Substitutions in a nanobody against a MoaD/ThiS family protein

The target is a MoaD/ThiS family protein from Gammaproteobacteria.

Target sequence: MIPRPVEITVKLFATLRDFLPEDAKFHAFKVEVSADDSPQEVLDRFNVPRAMSHLVLLNGVYLSLTEREKALFRDGDTLSVWPPVAGG

Starting nanobody, numbered sequentially along the chain: QVQLVESGGSLVQPGGSLRLSCAASGRTSNVGIMGWFRQAPGKEREFVAAIRRKSGTTNYADSAKGRFTLSRDNTKNTVYLQMNSLKPDDTAVYYCAALDFTKRGGTYIVDRYWGQGTQVTVSS

Computed backbone of the complex, before any changes:
Amino acid sequence: MIPRPVEITVKLFATLRDFLPEDAKFHAFKVEVSADDSPQEVLDRFNVPRAMSHLVLLNGVYLSLTEREKALFRDGDTLSVWPPVAGG
Amino acid sequence: QVQLVESGGSLVQPGGSLRLSCAASGRTSNVGIMGWFRQAPGKEREFVAAIRRKSGTTNYADSAKGRFTLSRDNTKNTVYLQMNSLKPDDTAVYYCAALDFTKRGGTYIVDRYWGQGTQVTVSS
């Protein structure tokens, strides 16, 4: 059971699409997480490598490395991640 | 409920090769991604490689590209990590990971499962 559950949309762009479920559309999927989860904890849970988490946005707003460790999620939030330009 | 069992970790010389296996059992029908992480002494667990169960699409950490190959056998719910040109920097406990993507009403519940780990030591 997920304590204090919220529903968010996770978007994984470019080469990060390899970490989406097979039936995900438009680089995105909806997922239930805890409001106590940080963006970094959620990305780690999805096996997104930290080295590939170059640009991380919450509702279009860039998150610093420090902000990614904070419990920031609200129901309906969108977390978007792009890899480094030179990623393979 | 997914159980992961790794095997194949060993002591090898630099430049050597090793093949790791990870067998998944239990309720595996919704496991969509399997992969490998590693943890060297005093370091955090780091991503090595992942493979999508249906498509077979792979993704590798930079440290693994060109040297490691991840493959799958869906009939056995098993993934294999072929590691070539091993270096002392590859010394670590290697952990299998699986992502379960259970869908409920259009929303995923994502669970991650870990194996017990298998020790790989690269030493002259």
């Amino acid at each position: 059971m997920i304590p204090r559950p919220v529903e968010i949309t996770v978007k994984l762009f470019a080469t990060l699409r390899d970490f989406l479920p097979e039936d995900a559309k438009f680089h995105a999927f909806k997922v239930e997480v805890s409001a106590d989860d940080s963006p970094q904890e959620v990305l780690d849970r999805f096996n997104v490598p930290r080295a590939m988490s170059h640009l991380v946005l919450l509702n279009g707003v860039y998150l610093s490395l420090t902000e990614r460790e904070k419990a920031l999620f609200r129901d309906g939030d969108t977390l978007s991640v792009w890899p480094p330009v030179a990623g393979g | 409920q997914v159980q992961l069992v790794e095997s194949g970790g060993s002591l090898v010389q630099p430049g050597g090769s090793l093949r790791l296996s990870c067998a998944a059992s239990g309720r595996t029908s919704n496991v969509g991604i399997m992969g490998w992480f590693r943890q060297a002494p005093g370091k955090e667990r780091e991503f090595v490689a992942a493979i999508r169960r249906k498509s077979g699409t792979t993704n590798y950490a930079d440290s693994a590209k060109g040297r490691f190959t991840l493959s799958r056998d869906n009939t056995k719910n098993t993934v294999y990590l072929q590691m070539n040109s091993l270096k002392p920097d590859d010394t670590a406990v290697y952990y299998c990971a699986a992502l379960d993507f259970t869908k409920r009403g259009g929303t995923y519940i994502v669970d991650r499962y870990w194996g017990q780990g298998t020790q790989v030591t690269v030493s002259s």

Every structure here, and every gain or loss in binding, is a computational estimate rather than a measurement.

1. We begin with Ile109→Thr in the binder's CDR3. The starting design cannot be placed reliably on the target, so we cannot say what Ile109 touches. Under this substitution, predicted affinity goes up, and the mutant becomes the running best. Thr109 only grazes target Glu32. A smaller, polar side chain may be easier to accommodate beside that acidic residue, though so light a contact explains little.

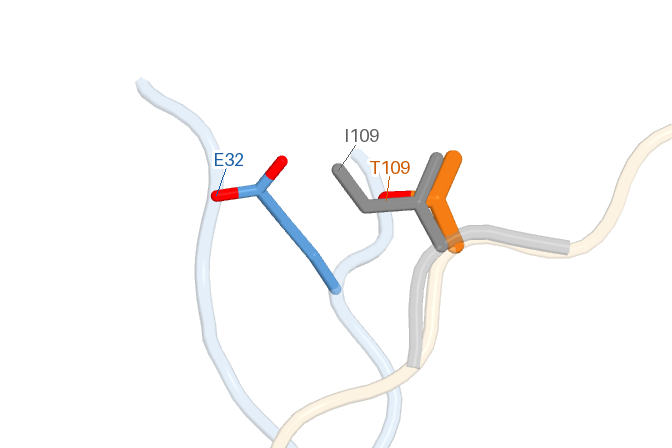
Ile109→Thr beside target Glu32, with the old side chain gray, the new one orange and the target blue. Only one of the repeated predictions is pictured each time, with dashes for its possible hydrogen bonds; the text follows the consensus of the predictions, so the two can differ.

2. Next we pair Gly32→Ser in CDR1 with Thr109→Ile. Gly32 just brushes target Glu22, as Thr109 does target Glu32. For this mutant, the modelled strength of binding shrinks, and we keep neither substitution. The placement becomes uncertain again, which fits a preference for threonine at 109, although Ser32 may contribute.

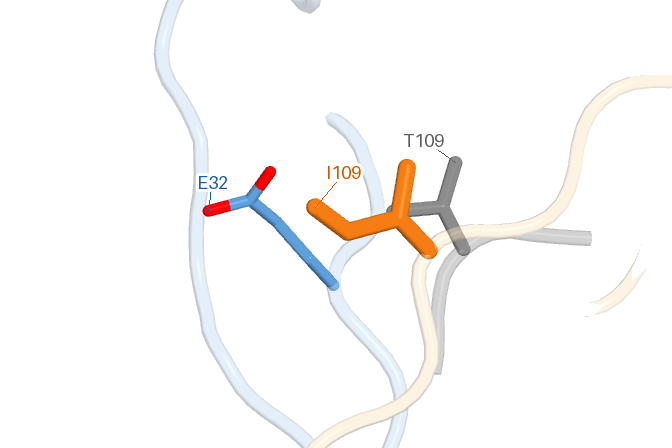
Thr109→Ile beside target Glu32.

3. Now take Arg52→Lys in CDR2 with Tyr108→Asn in CDR3. Arg52 forms a salt bridge with target Glu22 and hydrogen-bonds to the target backbone at Arg17, Asp18, Leu20 and Pro21. Tyr108 lies against target Pro21, Phe29 and Val31, hydrogen-bonds to Asp23, and pairs backbone to backbone with Lys30 and Glu32. Following these substitutions, the complex is predicted to be more stable, and both enter the running best. Lys52 rests against target Asp18 and Glu22 and keeps the Leu20 bond, while Asn108 still reaches target Phe29, Lys30 and Glu32. Other contacts shift: binder Phe101 gains target Phe46, for example, while binder Ile33 draws back from target Phe19. The benefit may come from this resettling, but we cannot assign it to either substitution.

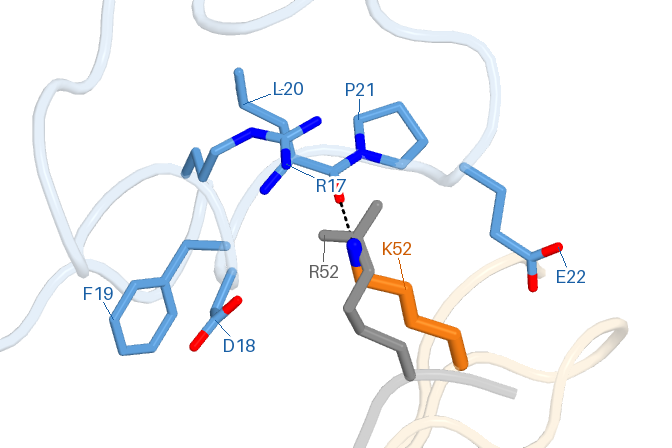
Arg52→Lys beside the target stretch from Arg17 to Glu22.

4. Here we combine Asn59→Tyr, Asn108→Lys and Val110→Trp. Asn59, in CDR2, hydrogen-bonds to the backbone of target Asp18. Asn108 lies along the target's Phe29 strand, and Val110 sits against target Val31, Arg45 and Phe46. Under these substitutions, computed affinity falls sharply, and the running best stands. No reliable complex emerges. All three side chains grow, so crowding is plausible.

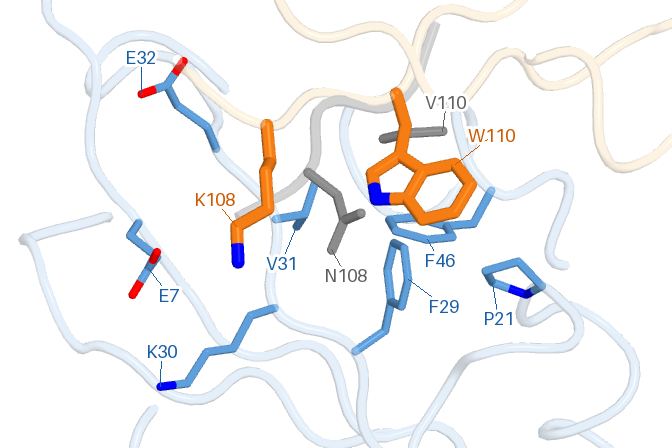
Val110→Trp and Asn108→Lys, overlaid on the earlier pose, near target Phe29, Val31, Glu32 and Phe46.

5. Consider Ile33→Leu alone, in CDR1. Ile33 lightly touches target Phe19, Leu20 and Pro21. For this mutant, the expected strength of binding shrinks, so we keep isoleucine. Leu33 settles against target Phe19, but binder Thr109 loses a contact with target Ile2. Moving the side chain's branch point may improve one contact at a cost elsewhere.

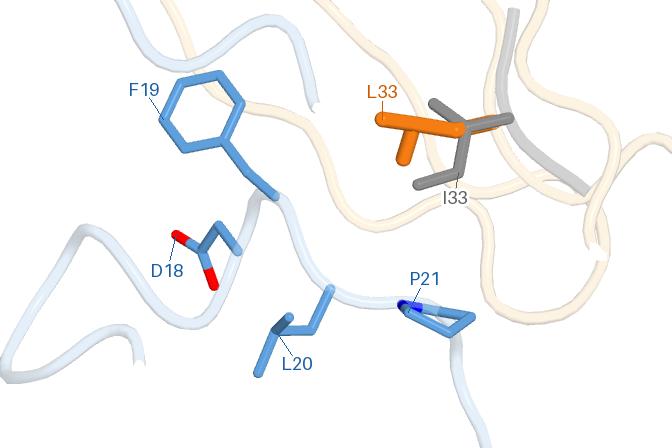
Ile33→Leu beside target Asp18, Phe19, Leu20 and Pro21.

6. This mutant joins Ile33→Leu to Asp111→Ser in CDR3. Ile33 skims the target around Phe19, and Asp111 has no lasting target contact. Following the pair, the modelled complex is much less stable, and we set it aside. It has no dependable pose. Since Leu33 alone costs less, removing the aspartate seems harmful in this setting, perhaps through the shape of CDR3.

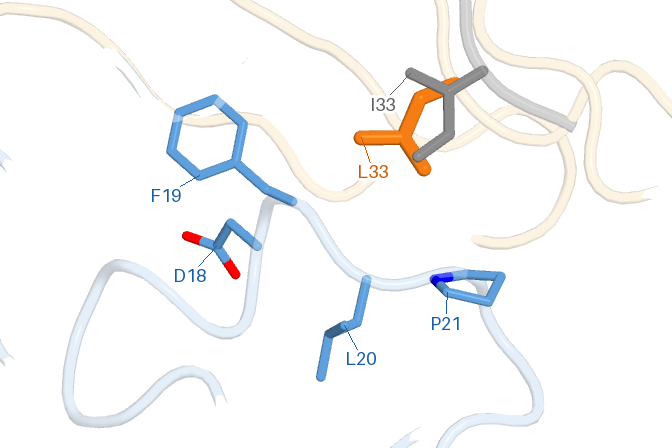
Ile33→Leu with the target stretch from Asp18 to Pro21.

7. We turn to Ile33→Val, Lys54→Tyr and Val110→Tyr. Ile33 grazes target Phe19, the backbone of Lys54 in CDR2 hydrogen-bonds to target Glu22, and Val110 meets target Val31, Arg45 and Phe46. Under these three, predicted affinity drops steeply, and none is kept. The binder's position is unresolved. Tyrosine may be too large for the space at 110, but the other substitutions could matter as much.

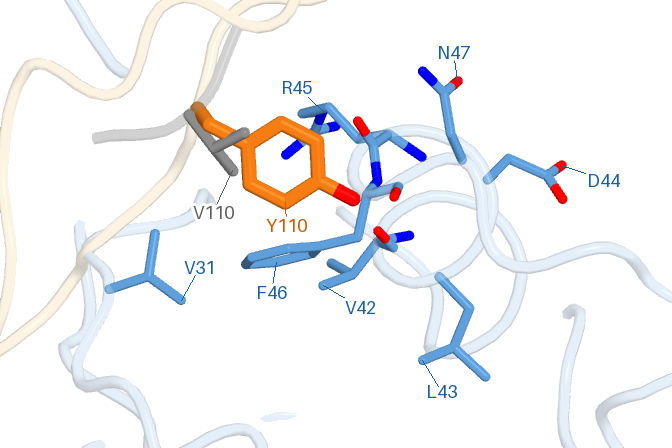
Val110→Tyr, overlaid on the earlier pose, near target Val31 and Val42 through Asn47.

8. Now Val110→Arg comes by itself. The valine spans target Val31, on a strand, and target Arg45 and Phe46, on a helix. For this mutant, the computed strength of binding shrinks greatly, so valine stays. We get no trustworthy pose. A long, positive side chain probably fits poorly on a largely hydrophobic patch beside a target arginine, and a size limit would also fit the tryptophan and tyrosine mutants.

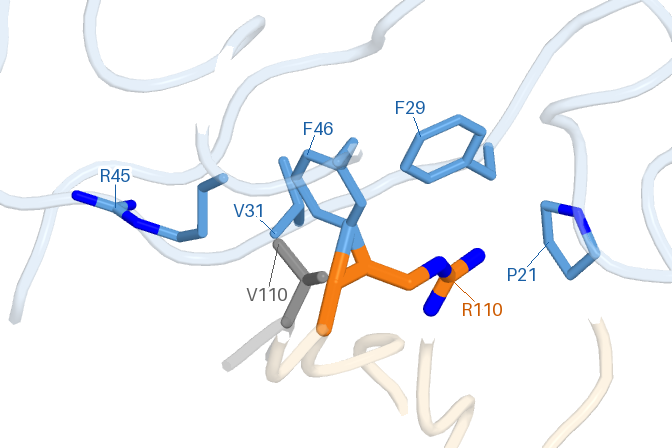
Val110→Arg among target Pro21, Phe29, Val31, Arg45 and Phe46.

9. Next come Arg53→Ser, Leu99→Trp and Asn108→Tyr. Arg53, in CDR2, scarcely reaches target Glu22. Leu99, in CDR3, rests on target Phe46 and Asn47, and Asn108 contacts target Phe29, Lys30 and Glu32. Following these substitutions, the complex is predicted to be far less stable, and the running best is unchanged. No clear arrangement is found. Tryptophan may overfill the space at 99, but we cannot separate the three effects.

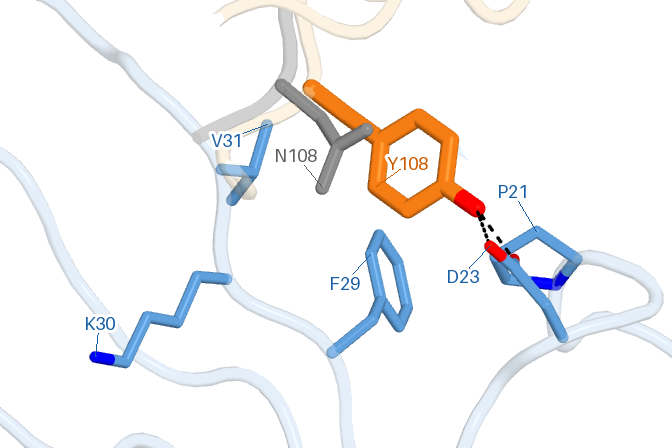
Asn108→Tyr near target Pro21, Asp23, Phe29, Lys30 and Val31.

10. Here Ile33→Leu accompanies Thr57→Ser in CDR2. Ile33 brushes target Phe19 through Pro21, while Thr57 makes no consistent contact. Under this pair, expected affinity goes down, and neither is carried forward. Leu33 again meets target Phe19, and binder Thr109 again loses target Ile2. Ser57 finds no steady partner, so the result probably reflects the leucine.

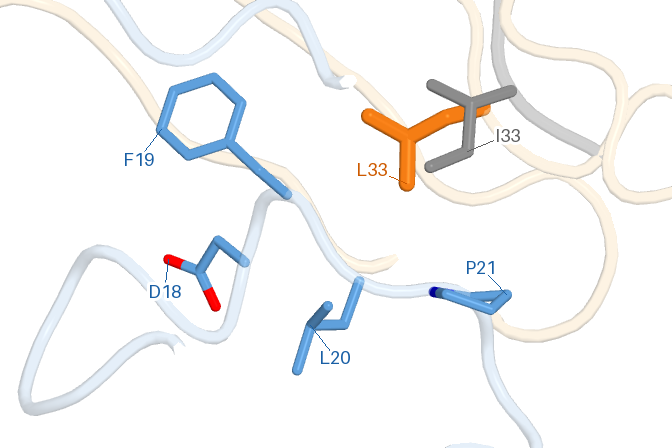
Ile33→Leu near target Asp18, Phe19, Leu20 and Pro21.

11. We now combine Lys54→Arg, Ser55→Gly and Phe101→Glu. Lys54 and Ser55 both hydrogen-bond to target Glu22 through their backbones, and Ser55 adds a side-chain bond. Phe101, in CDR3, covers target Pro21, Phe29 and Phe46. For this mutant, modelled binding weakens greatly, and we discard it. The pose is uncertain, but chemistry suggests two possible costs: glycine removes a bonding hydroxyl, and glutamate brings charge to a nonpolar surface.

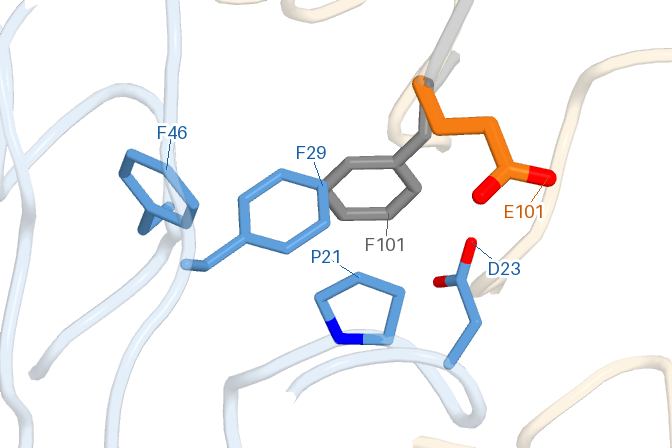
Phe101→Glu, overlaid on the earlier pose, near target Pro21, Asp23, Phe29 and Phe46.

12. Take Ile33→Trp alone, where isoleucine makes only glancing contact with target Phe19, Leu20 and Pro21. Following this substitution, the computed complex is much less stable, and Ile33 remains. The binder has no convincing placement. Light contact apparently does not mean there is room for an indole ring.

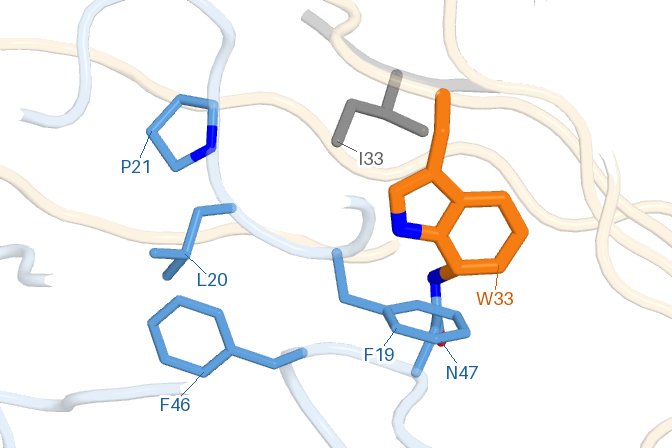
Ile33→Trp among target Phe19, Leu20, Pro21, Phe46 and Asn47.

13. Phe101→Trp changes the ring that lies on target Pro21, Phe29 and Phe46. Under this substitution, predicted affinity goes far down, and we keep phenylalanine. No reliable contacts can be read. Tryptophan is still aromatic, so size and shape probably matter here as well as hydrophobicity.

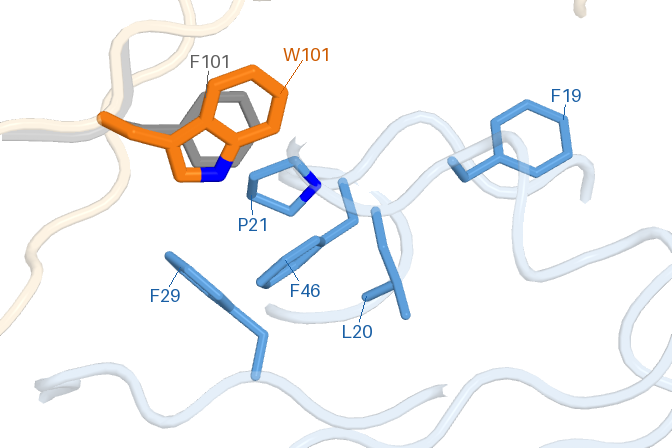
Phe101→Trp among target Phe19, Leu20, Pro21, Phe29 and Phe46.

14. Now we pair Asn59→Leu with Leu99→Met. Asn59 touches target Asp18 and bonds to its backbone, while Leu99 leans on target Phe46 and Asn47. For this mutant, the expected strength of binding shrinks sharply, and the running best holds. The complex is poorly defined. Leucine's side chain cannot make asparagine's hydrogen bond, and flexible methionine may fit less snugly at 99. Either could be responsible.

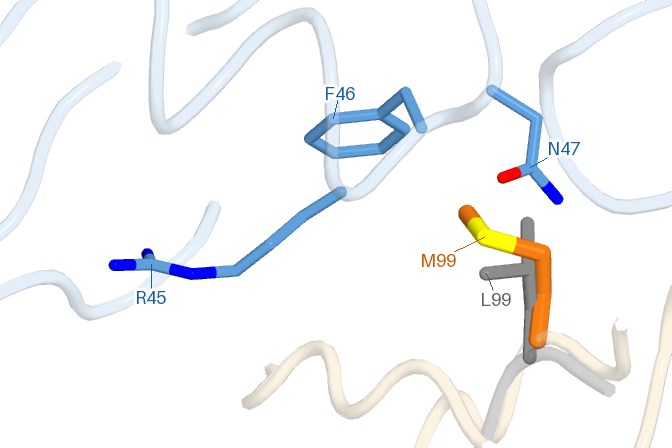
Leu99→Met beside target Arg45, Phe46 and Asn47.

15. This mutant carries Lys52→Arg, Thr109→Ile and Arg112→Met. Lys52 contacts target Asp18, Leu20 and Glu22, and Thr109 touches target Ile2. Arg112, in CDR3, lies along target Asp44 and Arg45, hydrogen-bonding to the Asp44 backbone and to Asn47. Following these substitutions, the modelled complex is far less stable, and all three are dropped. As with the earlier Ile109 designs, the placement is uncertain. Losing the hydrogen bonds of Arg112 may add to the cost.

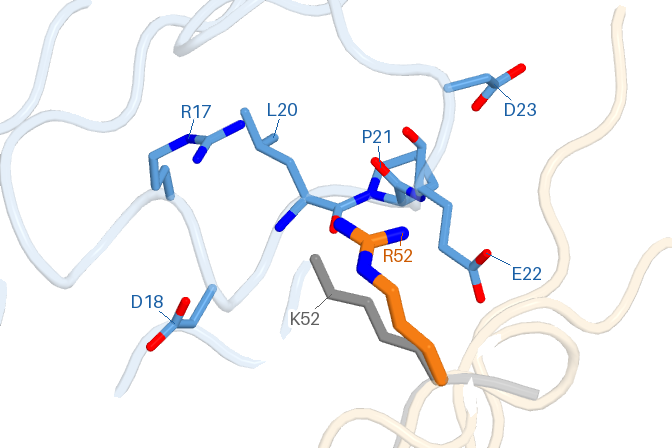
Lys52→Arg, overlaid on the earlier pose, near target Arg17, Asp18, Leu20 and Glu22.

16. We combine Ile33→Leu, Asn108→Tyr and Asp111→Ser. Ile33 grazes target Phe19 through Pro21, Asn108 contacts target Phe29, Lys30 and Glu32, and Asp111 has no steady partner on the target. Under these substitutions, predicted affinity goes up greatly, and the mutant becomes the running best. Leu33 rests on target Phe19. Tyr108 covers target Pro21, Phe29 and Val31, hydrogen-bonds to Asp23, and pairs with the backbone of Lys30 and Glu32. Ser111 makes no lasting contact. Binder Lys52, Asn59 and Thr107 gain contacts with target Arg17, Asp18 and Val31 respectively, while binder Phe101 leaves target Phe29 and Phe46, and binder Thr109 leaves target Ile2. Only Tyr108 separates this design from mutant 6, so it is decisive in this background, probably by tying the target's loop to its strand. Yet mutant 3 improves while losing it and mutant 9 worsens while gaining it, so the accompanying substitutions matter.

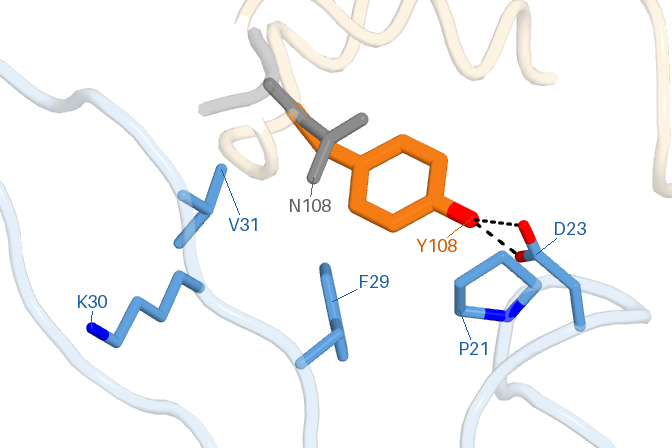
Asn108→Tyr among target Pro21, Asp23, Phe29, Lys30 and Val31.

Mutant 16 is the best design overall, with a confidently modelled interface and far better predicted binding than the start. It differs from the start by Ile33→Leu, Arg52→Lys, Ile109→Thr and Asp111→Ser.

Final sequence: QVQLVESGGSLVQPGGSLRLSCAASGRTSNVGLMGWFRQAPGKEREFVAAIKRKSGTTNYADSAKGRFTLSRDNTKNTVYLQMNSLKPDDTAVYYCAALDFTKRGGTYTVSRYWGQGTQVTVSS

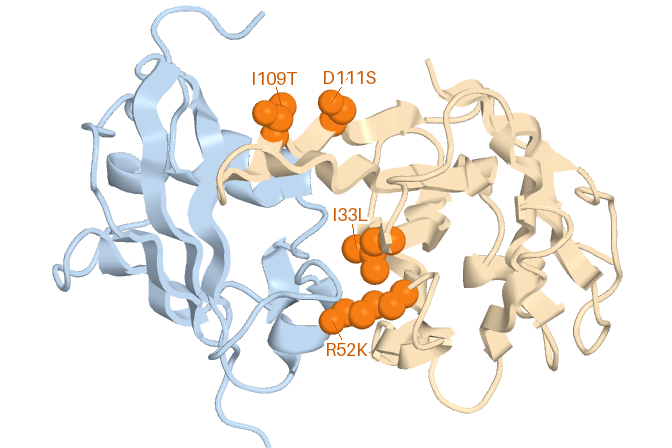
The final complex, with the target pale blue, the binder pale orange and side chains that differ from the start as orange spheres.

So what does this target want? Along its Phe29 to Glu32 strand, the predictions favor backbone pairing and an aromatic ring from binder Tyr108, flanked by threonines at 107 and 109. Around target Phe19, Pro21 and Phe46, they favor closely sized hydrophobic side chains: binder Leu33, Leu99, Phe101 and Val110. The binder's framework adds Phe47 against target Phe19 and Pro49, and Phe37 against target Asn47.

The target's acidic stretch takes polar and positive partners. In the model, binder Lys52, Ser55, Asn59 and the Lys54 backbone engage target Asp18 and Glu22, and binder Lys103 forms a salt bridge with target Asp23. Binder Arg112 adds hydrogen bonds at target Asp44 and Asn47.

The predictions disfavor tryptophan at binder positions 33 and 101, arginine at 110 and isoleucine at 109. Less directly, they argue against large rings at 99 and 110, charge at 101, and removing the hydrogen-bonding groups at 55, 59 and 112. They also favor judging substitutions together: Leu33 and Ser111 appear in an improved design only alongside Tyr108.